Q: How does a binder grip a surface where charged arginines and polar groups lie beside small nonpolar patches? The target is a bacterial HxlR-type helix-turn-helix protein, and the binder has 75 residues.

Target: MAKVRHSRIECNPGCAVEAAISLIDGKWKCVVLFHLLGGTMRFNEIRRQVPGVTQRMLTNQLRELEEDGLVERKVYAQVPPKVEYSLSPLGRSIGPILMALKEWGDANISRFGKPVTVAAPAPAAEAPIPMIRAL

Starting binder: SLLARAIDQFESSVQILYELDDARDNYRRARGGEERERRRRELEFYQRIAEADRPHMIITFILVVILTIIKLLNQ

The two are predicted to dock like this:
Amino acid sequence: MAKVRHSRIECNPGCAVEAAISLIDGKWKCVVLFHLLGGTMRFNEIRRQVPGVTQRMLTNQLRELEEDGLVERKVYAQVPPKVEYSLSPLGRSIGPILMALKEWGDANISRFGKPVTVAAPAPAAEAPIPMIRAL
Amino acid sequence: SLLARAIDQFESSVQILYELDDARDNYRRARGGEERERRRRELEFYQRIAEADRPHMIITFILVVILTIIKLLNQ
């Protein structure tokens, strides 16, 4: 866990590359951004597309993406409440970069060992999230 | 399936509780002035949503439990 997420972003040779990488670094951010290229998604829809992520971890990643200006959040005050996420104009502008990364990854996936991320793992009937247990 | 829909409903309620926790942290970290007032309004917003949703969240939790037990008994 980084103490300060972007404390080292300063202008020097290569600082733009460092800045761009720092915005999308982490296990889940690129995958989340990639799925959002397809349009606005509800939190639960995003979670189902990112196998292995917990609700707490996804919430944290989305907050960081929102703080960095890549993702927009809209909350509908209704019952049940709805939280939607979409790419900001800045976030959408990263799309070509994400596609290039995907293409490179597809061409080179065998160098990273056997793939362990399955696009649609068999969903377990998950217990209610830990927050209920913390009551 | 019915269980899947119930889980989705419950998860939507729980997501609001995570948003509330985030709003609480943001208010605590706010440095003052306009930012602190904006964060206070956000916190109150999520507090009201969470309170309005509480009966629904309790009902969907109970439903998830019941449907899960039924599913396990039918395996």

A: It has to pair with polar groups as they lose water, while also covering the nonpolar patches. The starting binder lays its first helix across the site, supported by its second. All structures and binding outcomes here are computed by a model, not measured. Each candidate is compared with the template, the best design so far.

Q: The binder's Glu19, in the first helix, forms salt bridges with target Arg63 and Arg73 and hydrogen-bonds to Tyr85. What does Glu19 to Gln do?

A: Predicted binding is improved, and this becomes the template. Gln19 hydrogen-bonds to target Arg73 and Tyr85, while binder Arg39 pairs with target Glu67 and binder Glu42 with Arg73. A neutral amide probably costs less to remove from water, and it may leave Arg73 freer for Glu42.

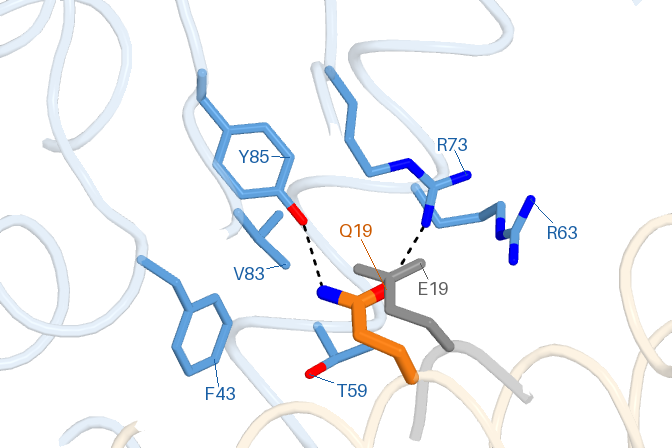
Glu19 to Gln near target Arg63, Arg73 and Tyr85, with the old side chain gray, the new one orange and target residues blue. In every panel, a dashed line is a polar contact in that particular model; a bond that most other predictions lack is treated as absent in the text.

Q: Binder Glu11, in the first helix, pairs with target Arg47 and Arg48, and Glu42, in the second, with Arg63 and Arg73. What about Glu11 to Ile with Glu42 to Lys?

A: The pair is predicted to impair binding severely, and the model finds no reliable placement for the binder. Ile cannot form salt bridges and Lys would likely repel the arginines, but the share due to each is unknown.

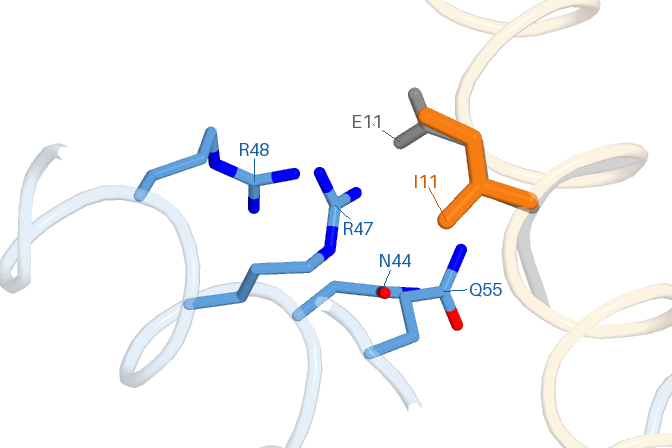
Glu11 to Ile, overlaid on the template's pose, near target Asn44, Arg47, Arg48 and Gln55.

Q: Binder Arg54, in the second helix, has no lasting contact with the target. And Arg54 to Lys?

A: Predicted binding is essentially unchanged, so the template stays. Lys54 keeps the positive charge and likewise makes no stable contact.

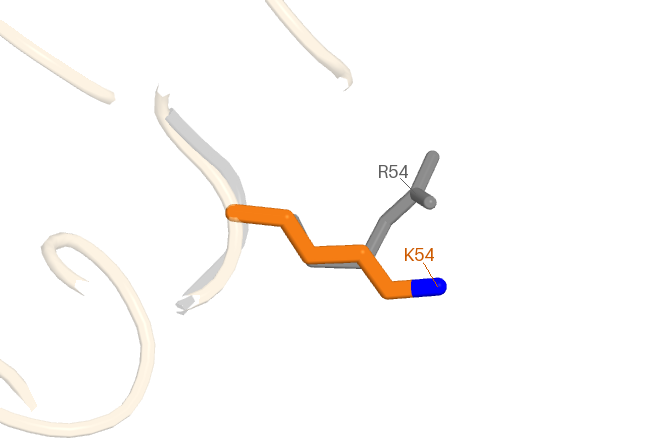
Arg54 to Lys in superposed binders, with no target residue near enough to show.

Q: In the binder's first helix, Asp22 lies against target Thr59 and forms a salt bridge with Arg63. How does Asp22 to Tyr fare?

A: It is expected to enhance affinity and joins the template. Tyr22 rests on Arg63 and hydrogen-bonds to target Glu67, which loses its pairing with binder Arg39. Binder Gln19 switches from Arg73 to Arg63, and Ser12 gains a hydrogen bond to target Asn44. The ring plausibly covers the arginine better than Asp can, while its hydroxyl reaches another partner.

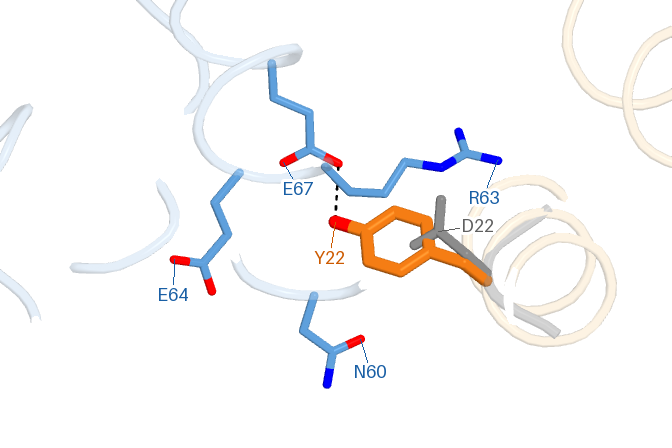
Asp22 to Tyr in superposed binders, beside target Asn60, Arg63 and Glu67.

Q: Besides bonding to Asn44, binder Ser12 touches Pro80 in a target loop. What happens with Ser12 to Asn?

A: The calculation disfavors it, so Ser stays. Asn12 still bonds to Asn44, but both it and binder Gln9 lose touch with Pro80. The larger side chain may fit poorly here and hold the loop away.

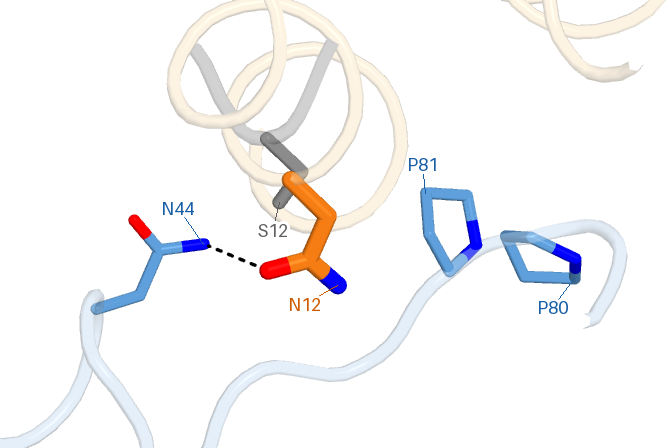
Ser12 to Asn, with target Asn44, Pro80 and Pro81.

Q: Midway along the binder's first helix, Gln15 touches target Phe43 and Val83, and Ile16 touches Pro81. What of Gln15 to Asn with Ile16 to Met?

A: Together they are computed to be favorable, and both enter the template. Asn15 keeps Phe43 but leaves Val83, and Met16 stays on Pro81. Binder Asp8 and Glu11 gain hydrogen bonds involving the backbone, with target Asn44 and Gln55 respectively. A shorter amide and a more flexible nonpolar chain may seat the helix better, though this candidate cannot separate their effects.

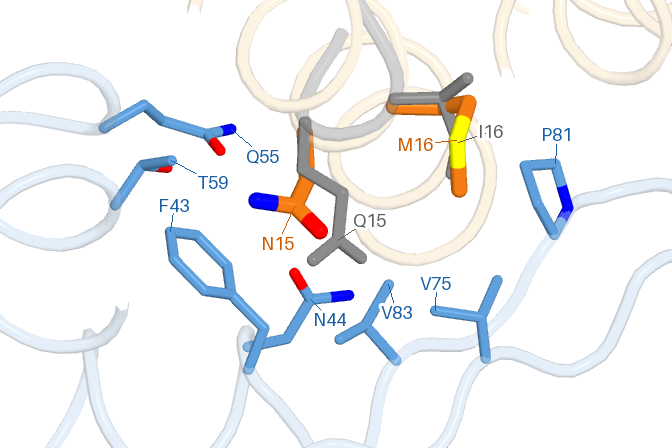
Gln15 to Asn and Ile16 to Met, among target Phe43, Gln55, Pro81 and Val83.

Q: Binder Asn15 now sits on target Phe43, and Arg54 still has no steady partner. What follows from Asn15 to Gln with Arg54 to Lys?

A: Predicted binding is reduced, and neither is kept. Gln15 regains Val83 and Lys54 stays free, but those backbone bonds at binder Asp8 and Glu11 disappear. Since Lys54 alone is neutral on an earlier template, the longer amide is the likely cause.

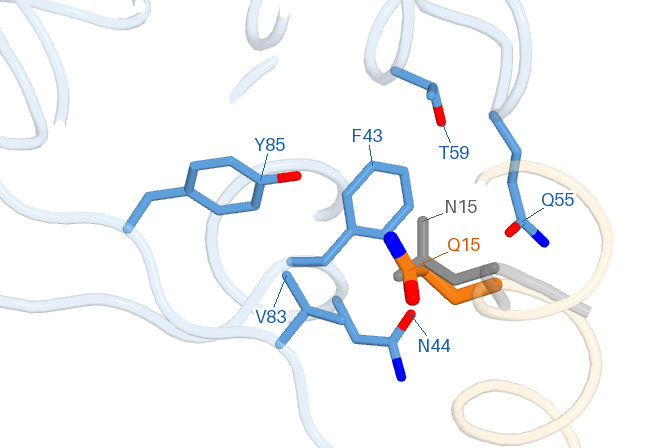
Asn15 to Gln, with target Phe43, Asn44, Gln55 and Val83.

Q: Suppose Asn15 to Gln, at the same Phe43 contact, comes with Lys71 to Arg, at a second-helix binder position with no regular target contact?

A: This too is expected to reduce affinity, leaving the template as it is. Gln15 touches Phe43 and Val83 and makes a backbone bond with target Gln55, while Arg71 finds no partner. The same bonds at Asp8 and Glu11 vanish, which strengthens the inference that Gln's extra length disturbs the helix's seating.

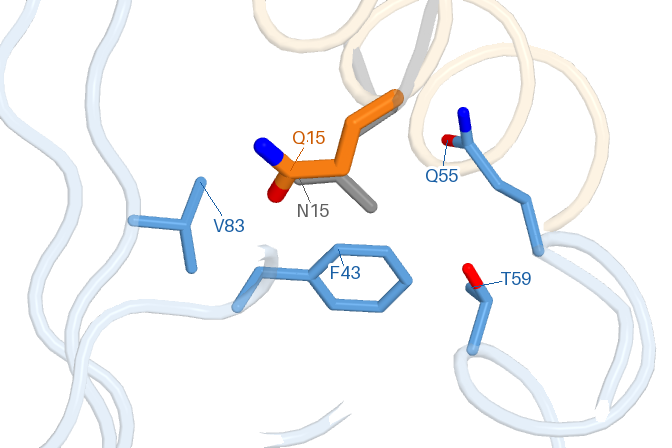
Asn15 to Gln, near target Phe43, Gln55, Thr59 and Val83.

Q: Binder Met16 rests on target Pro81. What is the effect of Met16 to Gln?

A: It is strongly disfavored by the calculation, which no longer places the binder with confidence. Gln is similar in length to Met, so polarity is the probable trouble: this patch suits Ile or Met but offers an amide little to bond with.

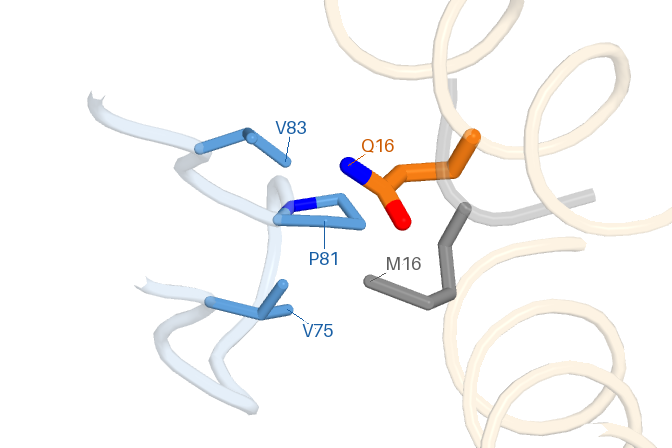
Met16 to Gln, facing target Val75, Pro81 and Val83.

Q: Binder Gln19 bonds to target Arg63 and Tyr85, while Tyr22 lies on Asn60 and Arg63 and bonds to Glu67. What about Gln19 to Glu with Tyr22 to Asp?

A: Predicted binding is greatly reduced, and the template holds. Glu19 pairs with Arg73 and keeps Tyr85, and Asp22 pairs with Arg63, but the ring's packing and the Glu67 bond are gone. These salt bridges apparently do not repay that loss and the cost of taking two acids out of water.

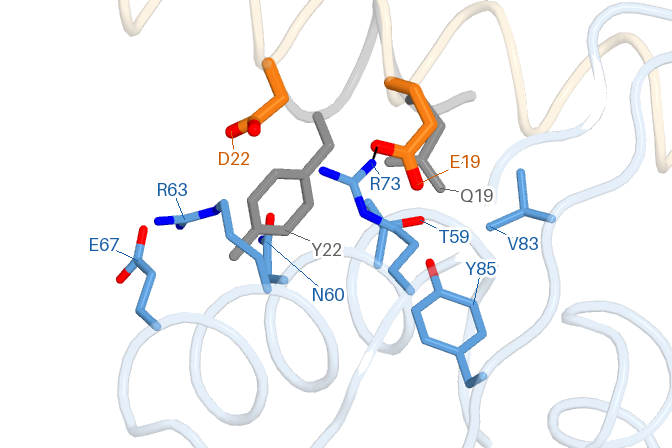
Gln19 to Glu and Tyr22 to Asp, with target Arg63, Glu67, Arg73 and Tyr85.

Q: Binder Ile7, in the first helix, has no consistent contact, and Ala52, in the second, just grazes target Val79. How do Ile7 to Leu and Ala52 to Arg fare?

A: The calculation is about indifferent, so neither is adopted. Leu7 stays unengaged and Arg52 lies against Val79, a peripheral contact that seems to add little.

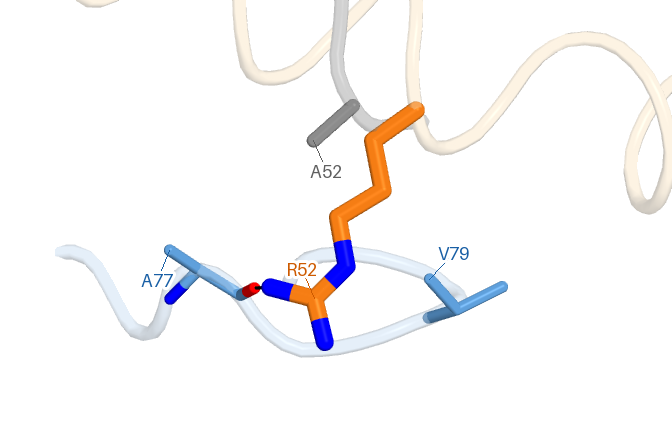
Ala52 to Arg, beside target Ala77 and Val79.

Q: Take Ile7 to Val, at that unengaged position, with Asp21 to Ala, where the binder's first helix forms a salt bridge with target Arg56.

A: Expected affinity stays about level, and the template is retained. Neither new residue holds a contact. The lost salt bridge appears dispensable, perhaps because water competes well for it.

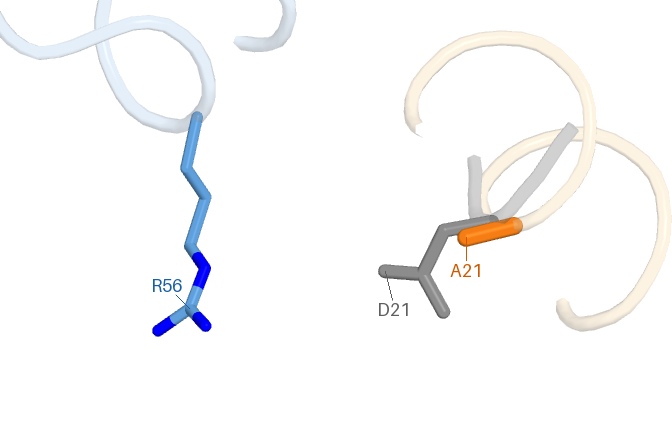
Asp21 to Ala, near target Arg56.

Q: Ala4, near the binder's N terminus, has no steady partner, and Phe45, in its second helix, touches target Val75. What comes of Ala4 to Tyr with Phe45 to Glu?

A: The pair is predicted to improve binding and is carried forward. Tyr4 lies against Ala125, Glu126 and Ile129 in the target's C-terminal tail and bonds to the backbone of Glu126 and Ala127. Glu45 makes no lasting contact, but binder Met16 now reaches Val75, Gln19 touches Val83 and Asn15 bonds to Gln55. The gain could come from the tail, the repacked center or both.

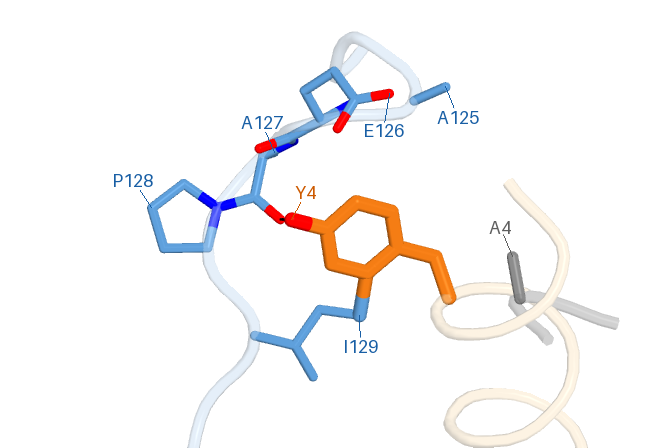
Ala4 to Tyr, along target Ala125 through Ile129.

Q: With binder Tyr4 packing and bonding along that tail, what does Tyr4 to Ile do?

A: Predicted binding is about unchanged, and Tyr stays in the template. Ile4 has no stable tail contacts, so those appear inessential. That points toward Glu45 and the repacking as the source of the preceding gain, although Phe45 to Glu is not tested alone.

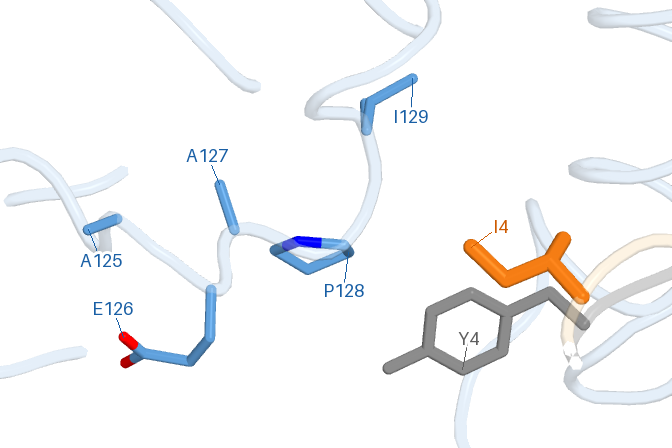
Tyr4 to Ile, with target Ala125, Glu126, Ala127 and Ile129.

Q: In this template, binder Ile7 touches target Ile129 and Ile132. What about Ile7 to Val alone?

A: It is computed to be roughly neutral and is not kept. Val7 touches Ile129 and Pro130 instead, suggesting that the tail adapts to either nonpolar side chain.

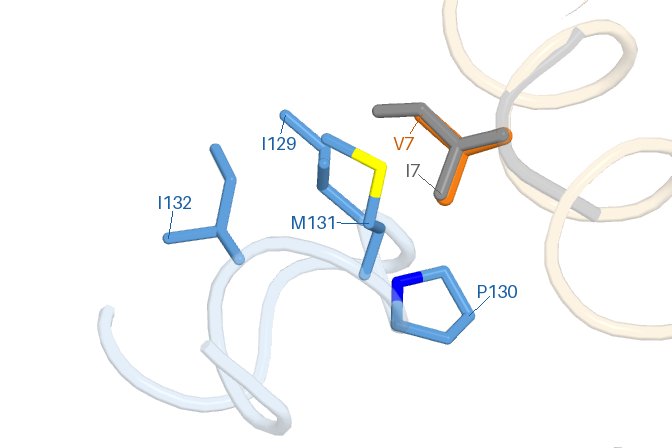
Ile7 to Val, against target Ile129, Pro130 and Ile132.

Q: Binder Glu11 pairs with target Arg47 and has a backbone bond with Gln55, while Ile49, in the second helix, touches Ala77 and Pro81. And Glu11 to Gln with Ile49 to Phe?

A: They are expected to reduce affinity sharply, so both are dropped. Gln11 only brushes target Asn44 and Arg47, and Phe49 shifts to Val75 and Ala77. Binder Asp53 gains Pro80, but the links from Asn15 to Gln55, Met16 to Val75 and Gln19 to Val83 are lost. The missing charge, crowding by the ring or both may be responsible.

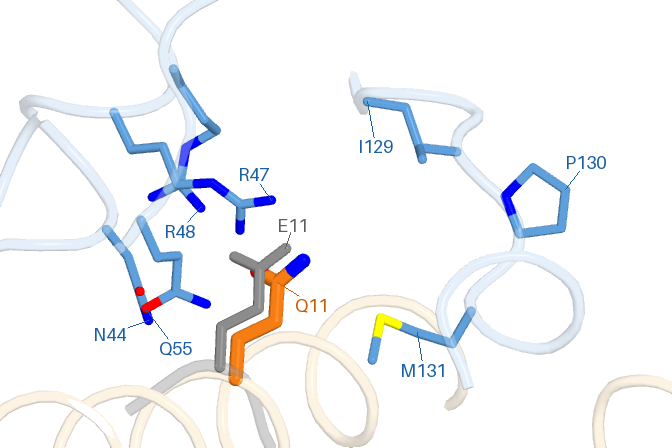
Glu11 to Gln, near target Asn44, Arg47, Arg48 and Gln55.

Q: Val14, in the binder's first helix, touches target Leu135. What does Val14 to His do?

A: The mutation is computed to be unfavorable, and Val stays. His14 bonds to target Gln55, which binder Asn15 loses. Target Arg63 gains binder Asp25 but loses Gln19 and Glu42. The larger polar ring probably competes for Gln55 and unsettles the surrounding network.

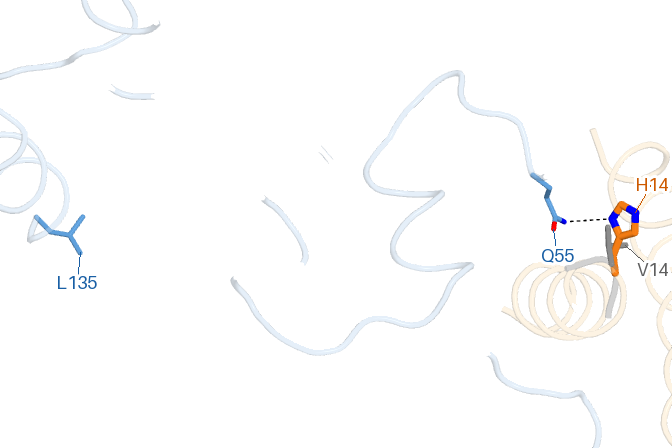
Val14 to His, with target Gln55 and Leu135.

Q: Which design is best overall?

A: It is the template carrying Tyr4, Asn15, Met16, Gln19, Tyr22 and Glu45. Its predicted binding is greatly improved over the start, with a confidently modelled interface.

Final binder: SLLYRAIDQFESSVNMLYQLDYARDNYRRARGGEERERRRRELEEYQRIAEADRPHMIITFILVVILTIIKLLNQ

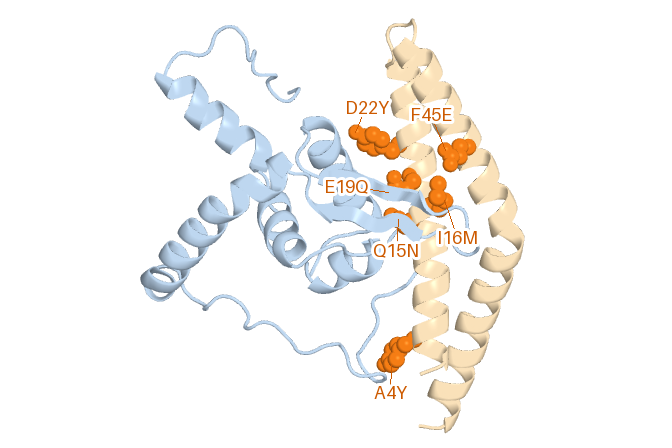
The final complex, with the target pale blue, the binder pale orange and side chains that differ from the start as orange spheres.

Q: What does this target want from a binder?

A: The predictions favor an interface carried mainly by the binder's first helix: small, polar Ser12 between target Asn44 and Pro80, nonpolar Val14 on Leu135, a short amide at 15 by Phe43 and Gln55, and nonpolar Met16 on Val75 and Pro81. Around target Arg63, they favor neutral Gln19 and aromatic Tyr22 over acids.

They also favor keeping binder Glu11 facing target Arg47, Glu42 facing Arg63 and Arg73, and Ile49 on Ala77 and Pro81, though these are only changed in pairs. Glu45 is preferred to Phe with the same caveat. Binder positions 4, 7, 21, 52 and 54 appear tolerant.

The calculations advise against a polar side chain at 16, larger ones at 12, 14 or 15, and assuming that any added salt bridge helps.